Student: How can a nanobody grip a site that mixes greasy side chains, acidic groups and exposed backbone needing hydrogen-bond partners? The target is pyrimidine/purine nucleoside phosphorylase from Geotalea uraniireducens.

Target: MSEFKNVTIIREANVYFNGGVTSRTIIFDSGCKKTLGVMMPGDYEFNTGSAELMEILSGDLDVLLPGADSWQTIKGGESFDVPANAAFKLKVKSLTDYCCSFLD

Starting nanobody: EVQLVESGGGLVQPGGSLRLSCAASGFTFSSYFMSWVRQAPGKGLEWIGRISPSGLTDYNPSLKSLVTISRDNSKNTLYLQMNSLRAEDTATYYCAKEPPDSFLASPYDLDNLYWGQGTTVTVSS

The predicted pose of the binder on its target:
Amino acid sequence: MSEFKNVTIIREANVYFNGGVTSRTIIFDSGCKKTLGVMMPGDYEFNTGSAELMEILSGDLDVLLPGADSWQTIKGGESFDVPANAAFKLKVKSLTDYCCSFLD
Amino acid sequence: EVQLVESGGGLVQPGGSLRLSCAASGFTFSSYFMSWVRQAPGKGLEWIGRISPSGLTDYNPSLKSLVTISRDNSKNTLYLQMNSLRAEDTATYYCAKEPPDSFLASPYDLDNLYWGQGTTVTVSS
């Protein structure tokens, strides 16, 4: 059980792939941003400007990171980093709950 | 500098088909999600869909059956195929480059897009 306190929440959802991936943007007093979201099973692709930390709170997915030769399995309680200015692919195998942090 | 130049617009009869092109320069086209947006006369902006660097598409559900987005990364060109066109599809069609951070902006948030000049499609007999 984790929580964010005293944050600004952008009311409109981020919606991708016809609802397959959704999130809300959280803005901290520092100006830092995170997104909290859900991914349904499916295949997805995203790109980064800033480097990102993807924390998987629950779920099961495979990720193909930039420059990687093979997919890496990530489960609930685990995380992965994505470098800045790159693309990554996901094979989401079960309903996945995530937090994405945008790193400077 | 980023440049997006749409072409292929014109007059088409109801039920017809049209393919729009967007020539991109000034950025690494193959690394970005690209979008199509349209604006009917006297109406607001309507997001049509987007395509990932590798070709994965994401469409406005109300338009999904009418359009196909594709890209040719070797030619820095984005395409919009439209079929079974109706008078209500009359609009200016814009190619757009998305910002790099795919988790920060909704594809429905059009304020963050870099826009081309547009090409006009008129569906009329």

Tutor: We compare replacements with the template, the best design so far, numbering each chain sequentially. However plausible, all structures and binding effects here are computed, not measured.

Student: Binder F103, in CDR3, rests against target F46, M54, F88, C100 and F102. Which binds more strongly, F103I or the template?

Tutor: The template is predicted to. Isoleucine leaves that hydrophobic cluster for target K33, probably sacrificing buried surface.

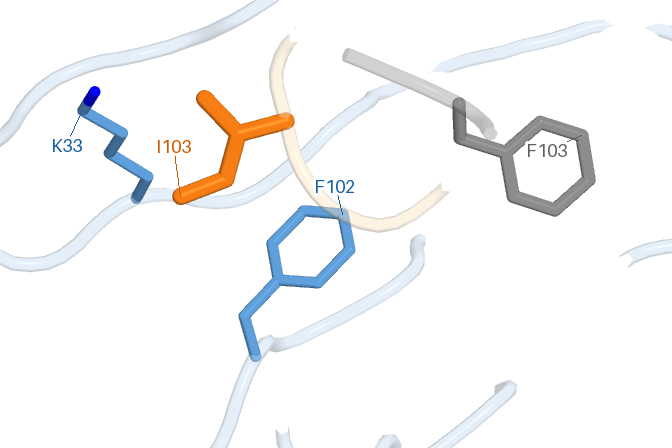
F103I near target K33 and F102, with the old binder overlaid on the new pose: old side chain gray, new orange, target residues blue. In every panel, a dashed line is a polar contact in that particular model; some don't hold up in repeat predictions, and the text doesn't count them.

Student: Binder S31 in CDR1 hydrogen-bonds to target N47, and D58 in CDR2 to the backbone of target F17 and N18. Would binding suffer with S31H/D58E/F103I?

Tutor: Yes, predicted binding suffers. H31 adds a bond to target N85 and I103 meets target Y16, F46 and C100, but E58 loses the aspartate's bonds. No single replacement can be blamed.

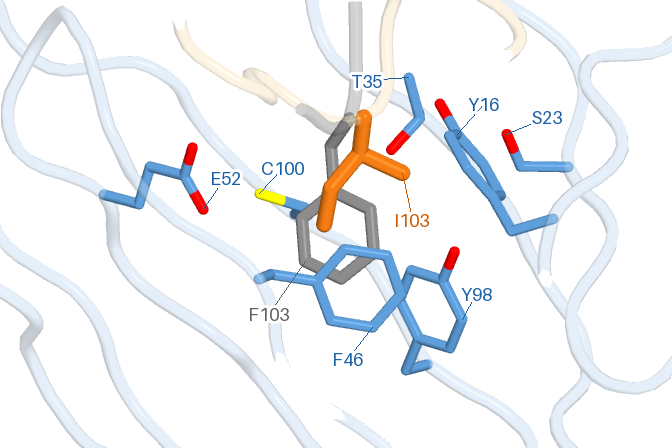
F103I among target Y16, F46, Y98 and C100.

Student: Binder S102 bonds to target Y16 and N47. Is binding gained or reduced with S102T?

Tutor: Gained, in the prediction, so T102 enters the template. It keeps the N47 bonds and loses the Y16 bond. The contacts don't explain the gain; perhaps threonine's branch steadies the loop.

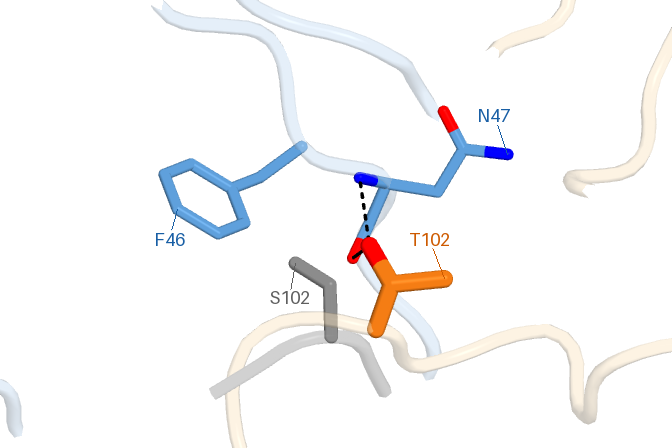
S102T beside target F46 and N47.

Student: Binder L56 touches target F17, Y44 and E45, while D101 touches target G49, and S106 target N14. Does L56I/D101N/S106P damage the interface?

Tutor: Yes, binding is expected to suffer. The pose shifts, N101 bonds to target E45 and N47, and I56 and P106 only graze the target. Loosened CDR2 contacts may contribute.

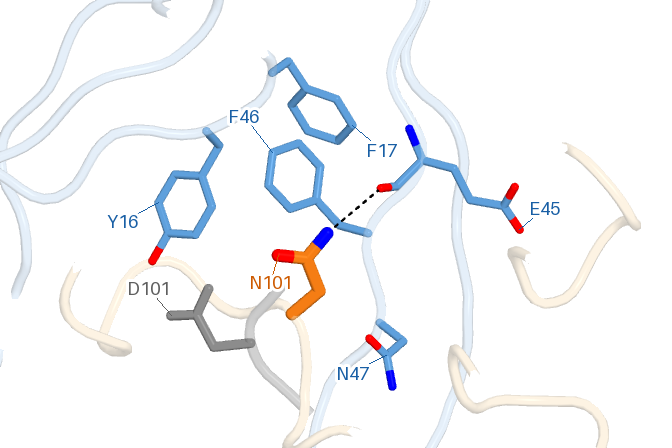
D101N near target E45, F46 and N47, with the old binder overlaid on the new pose.

Student: At that same contact with target N14, how does S106Q rank against the template?

Tutor: The template is predicted to bind far more strongly. Glutamine bonds to the backbone of target A13 and V15, but binder S31, F33 and T102 lose contacts with target N47, apparently a poor trade.

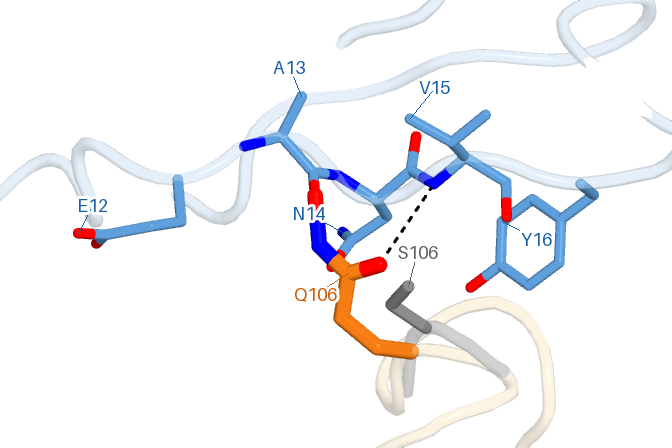
S106Q beside target A13, N14 and V15.

Student: Binder F103 now touches target F46, M54, F88, Y98 and C100. With T102 present, would F103I hurt binding?

Tutor: Yes, predicted binding falls sharply. Isoleucine stays in the cluster but exchanges target F88 and C100 for F102. This version of the loop may seat it poorly.

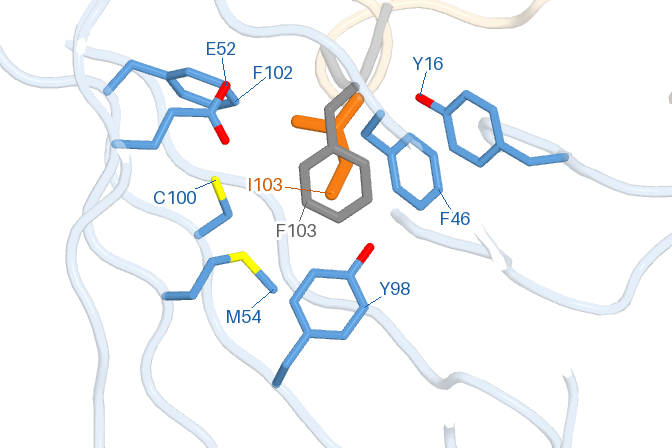
F103I among target F46, M54, Y98 and F102.

Student: Binder L56 lies against target F17, Y44 and E45, T102 bonds to target N47, and Y108 grazes target V15. Is binding gained or reduced with L56Y/T102H/Y108T?

Tutor: Greatly reduced, as modelled. Y56 keeps only target F17, H102 abandons target N47 for Y16 and F46, and T108 makes no lasting contact. Any of these could matter.

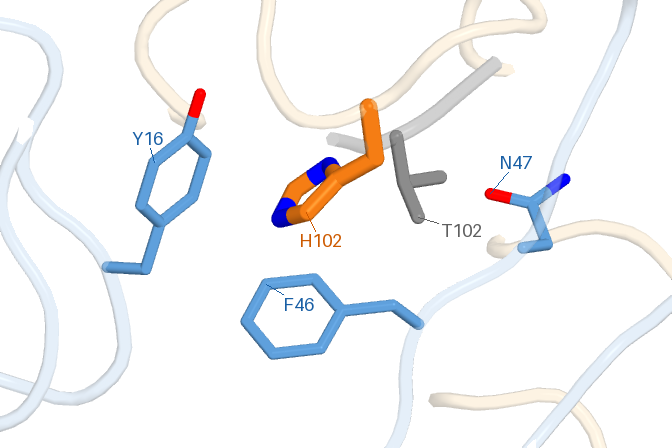
T102H beside target Y16, F46 and N47.

Student: Does S106P alone, next to target N14, damage the interface?

Tutor: No, it is predicted to help, and P106 joins the template. Proline still touches N14, and binder Y108 gains a bond to the backbone of target V15. The ring probably holds the loop in a useful shape.

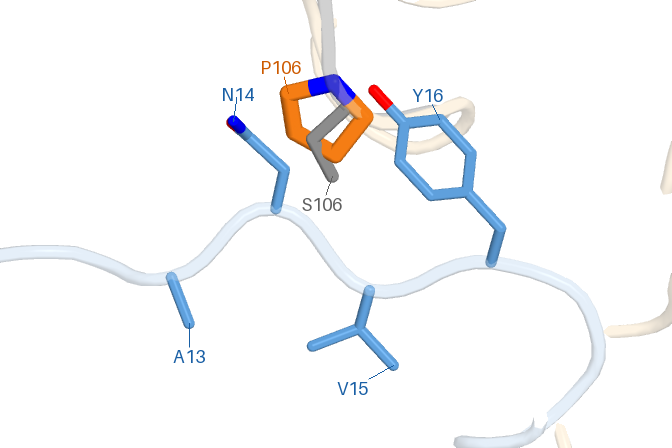
S106P beside target N14, V15 and Y16.

Student: Binder P100 skims target N47, T48, G49 and N85, D101 sits near the like-charged target E52, and L56 retains its contacts. Which binds more strongly, L56I/P100G/D101N or the template?

Tutor: Neither; they are predicted to be equivalent, so the template stays. G100 bonds to target T48 and G49, and N101 to target G49, S50 and E52, while I56 loses target E45. Gains and losses may cancel.

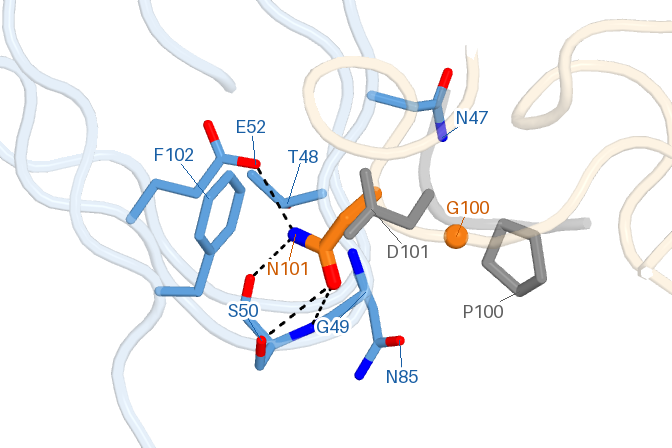
P100G/D101N near target T48, G49, S50 and E52.

Student: With P106 present, binder F103 touches target F46, M54, Y98 and C100. Would binding suffer with F103I?

Tutor: No, predicted binding holds steady, and the template keeps F103. Isoleucine contacts target F46, M54 and F102. The proline seems to make the smaller residue tolerable.

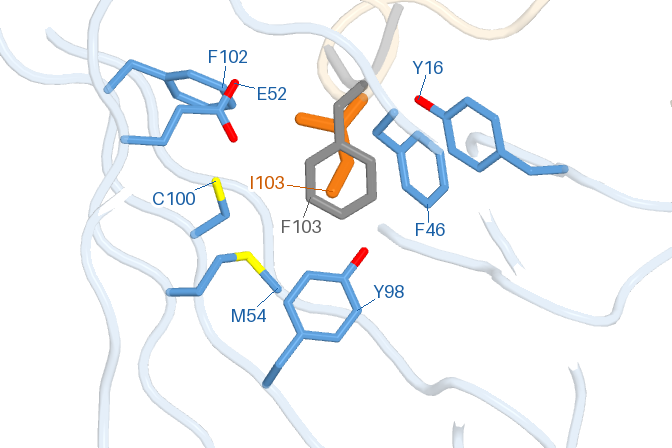
F103I among target F46, M54 and F102.

Student: Binder D101 still touches target G49, near E52. Is binding gained or reduced with D101N alone?

Tutor: Much reduced, by prediction. The pose shifts, N101 bonds to target Y16, E45 and N47, and binder F33, S52 and L56 lose contacts. This loop apparently cannot place asparagine without disturbing the rest.

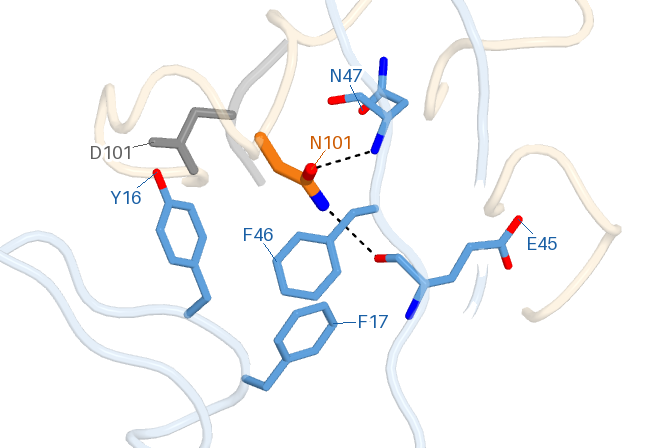
D101N near target Y16, E45 and N47, with the old binder overlaid on the new pose.

Student: Does L56I alone damage the interface, where leucine meets target F17, Y44 and E45?

Tutor: Yes, binding is expected to weaken. Isoleucine keeps only F17, perhaps because branching nearer the backbone limits its reach.

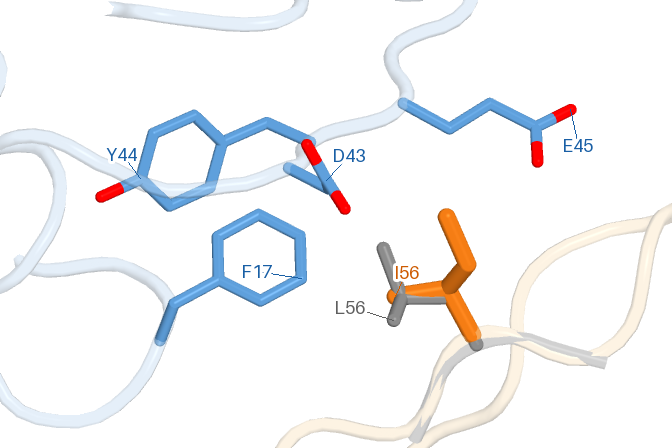
L56I beside target F17, Y44 and E45.

Student: Binder T102 holds the backbone of target N47 through both its backbone and its hydroxyl. How does T102L rank against the template?

Tutor: The template's predicted binding is far stronger. Leucine loses those bonds and moves against target F46, E52, F88 and C100 as the pose shifts. Extra burial seemingly cannot replace that polar anchor.

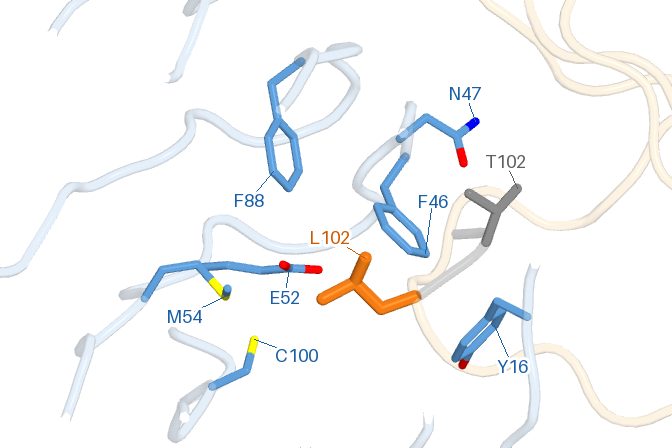
T102L among target F46, N47, F88 and C100.

Student: Would binding suffer with L56T, at leucine's contact with target F17, Y44 and E45?

Tutor: Yes, heavily, in the prediction. Threonine keeps F17 and bonds to E45 but, like the lone isoleucine replacement, loses Y44. Leucine's longer hydrocarbon probably suits this aromatic patch.

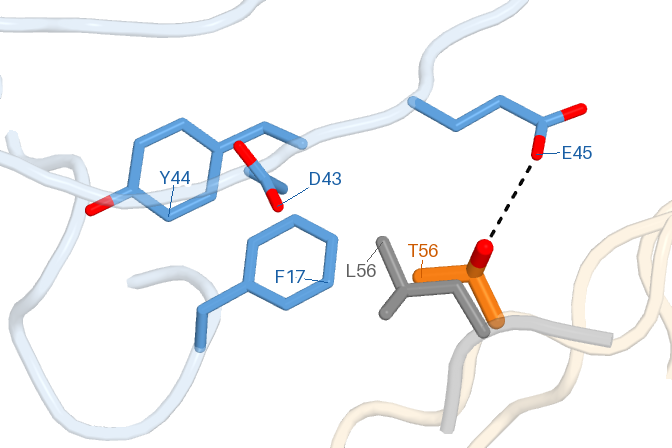
L56T beside target F17, Y44 and E45.

Student: Binder D111 has no lasting contact with the target. Is binding gained or reduced with D111G?

Tutor: Neither; predicted binding is unchanged, and so is the template. Glycine makes no stable contact either, which likely explains it.

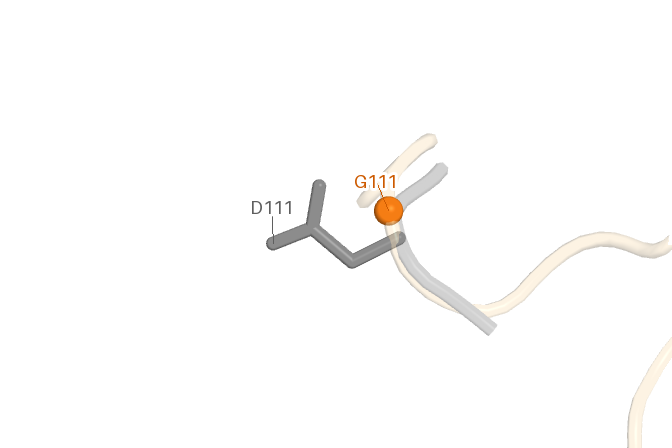
D111G, with no target residue close enough to draw.

Student: Binder P99 stays clear of the target, P100 skims it around G49, and F103 occupies the hydrophobic cluster. Does P99G/P100G/F103I damage the interface?

Tutor: No, binding is predicted to benefit, and all three enter the template. The glycines touch little, but I103 reaches target F46, M54, Y98, C100 and F102. Flexibility may help it settle, though this round cannot apportion credit.

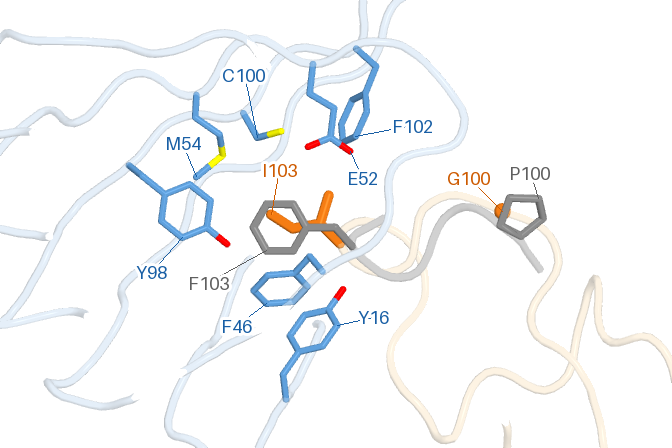
P100G/F103I with target F46, M54, Y98, C100 and F102.

Student: With isoleucine in that cluster, which binds more strongly, the reversal I103F or the template?

Tutor: The template, by a large predicted margin. Phenylalanine keeps those partners and adds target E52 and F88, so its contacts alone don't explain the loss. Isoleucine seems to fit this glycine-containing loop better.

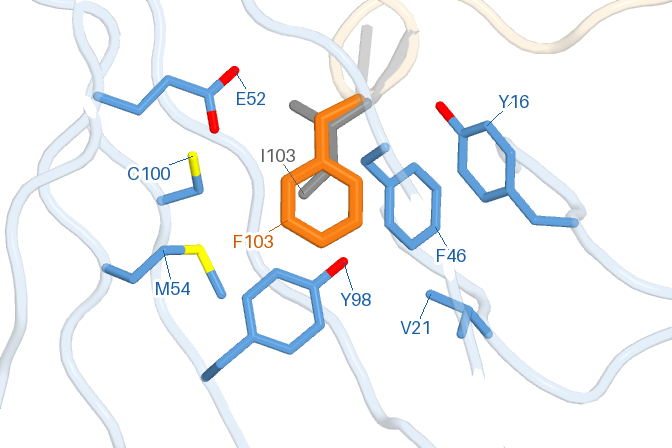
I103F among target F46, E52, M54 and Y98.

Student: Binder G99 has no stable partner, P106 touches target N14 and Y16, and Y108 bonds to the backbone of target A13 and V15. Would binding suffer with G99K/P106S/Y108D?

Tutor: Yes, predicted binding suffers greatly. S106 bonds to target N14 and V15, but neither K99 nor D108 engages the target. Losing proline's rigidity, tyrosine's contacts or glycine's freedom could each contribute.

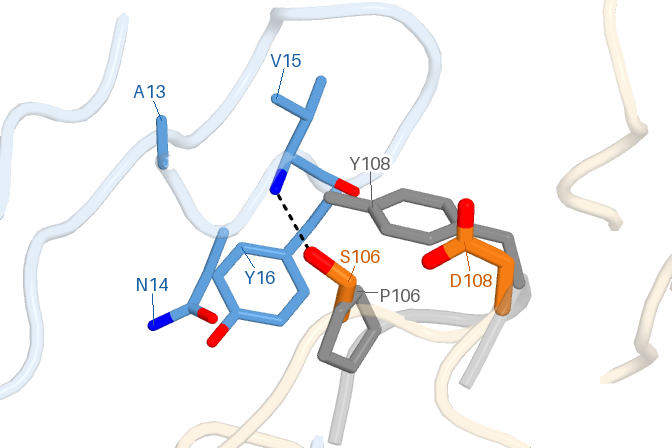
P106S/Y108D near target A13, N14, V15 and Y16.

Student: Binder D101 now bonds to the backbone of target G49 and S50, still near E52. Is binding gained or reduced with D101N here?

Tutor: Gained, as modelled, and N101 joins the template. It keeps those bonds and adds one to target E52. With the loop already seated, the neutral amide probably turns repulsion into attraction.

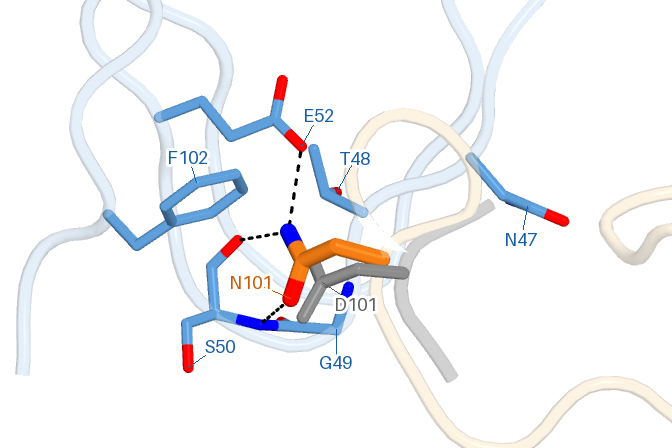
D101N beside target G49, S50 and E52.

Student: Which design is best overall?

Tutor: The one carrying P99G/P100G/D101N/S102T/F103I/S106P, predicted to bind far better than the start: EVQLVESGGGLVQPGGSLRLSCAASGFTFSSYFMSWVRQAPGKGLEWIGRISPSGLTDYNPSLKSLVTISRDNSKNTLYLQMNSLRAEDTATYYCAKEGGNTILAPPYDLDNLYWGQGTTVTVSS

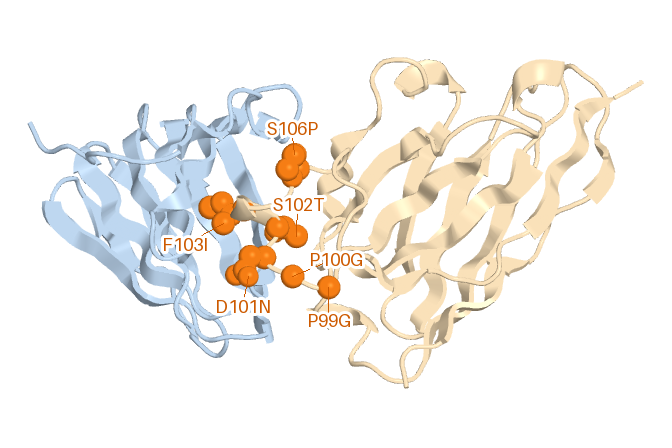
The whole final complex, target pale blue and binder pale orange, with side chains that differ from the start as orange spheres.

Student: What does this target want from a binder?

Tutor: The predictions favor a CDR3 that pairs with exposed backbone while filling the hydrophobic cluster. That means a neutral amide at 101 beside target E52, a small hydroxyl-bearing threonine at 102 for target N47, and a hydrophobic isoleucine at 103. Proline at 106 and tyrosine at 108 cover target A13 to Y16. Elsewhere, binder L56 covers target Y44, D58 holds target F17, and binder S31, F33, S52 and S54 line target E45 to N47.

They disfavor leucine at 102, glutamine at 106, and isoleucine or threonine at 56. They also warn against judging a replacement apart from its loop: I103 and N101 are predicted to hurt in earlier templates, and help only in those carrying G99, G100 and P106.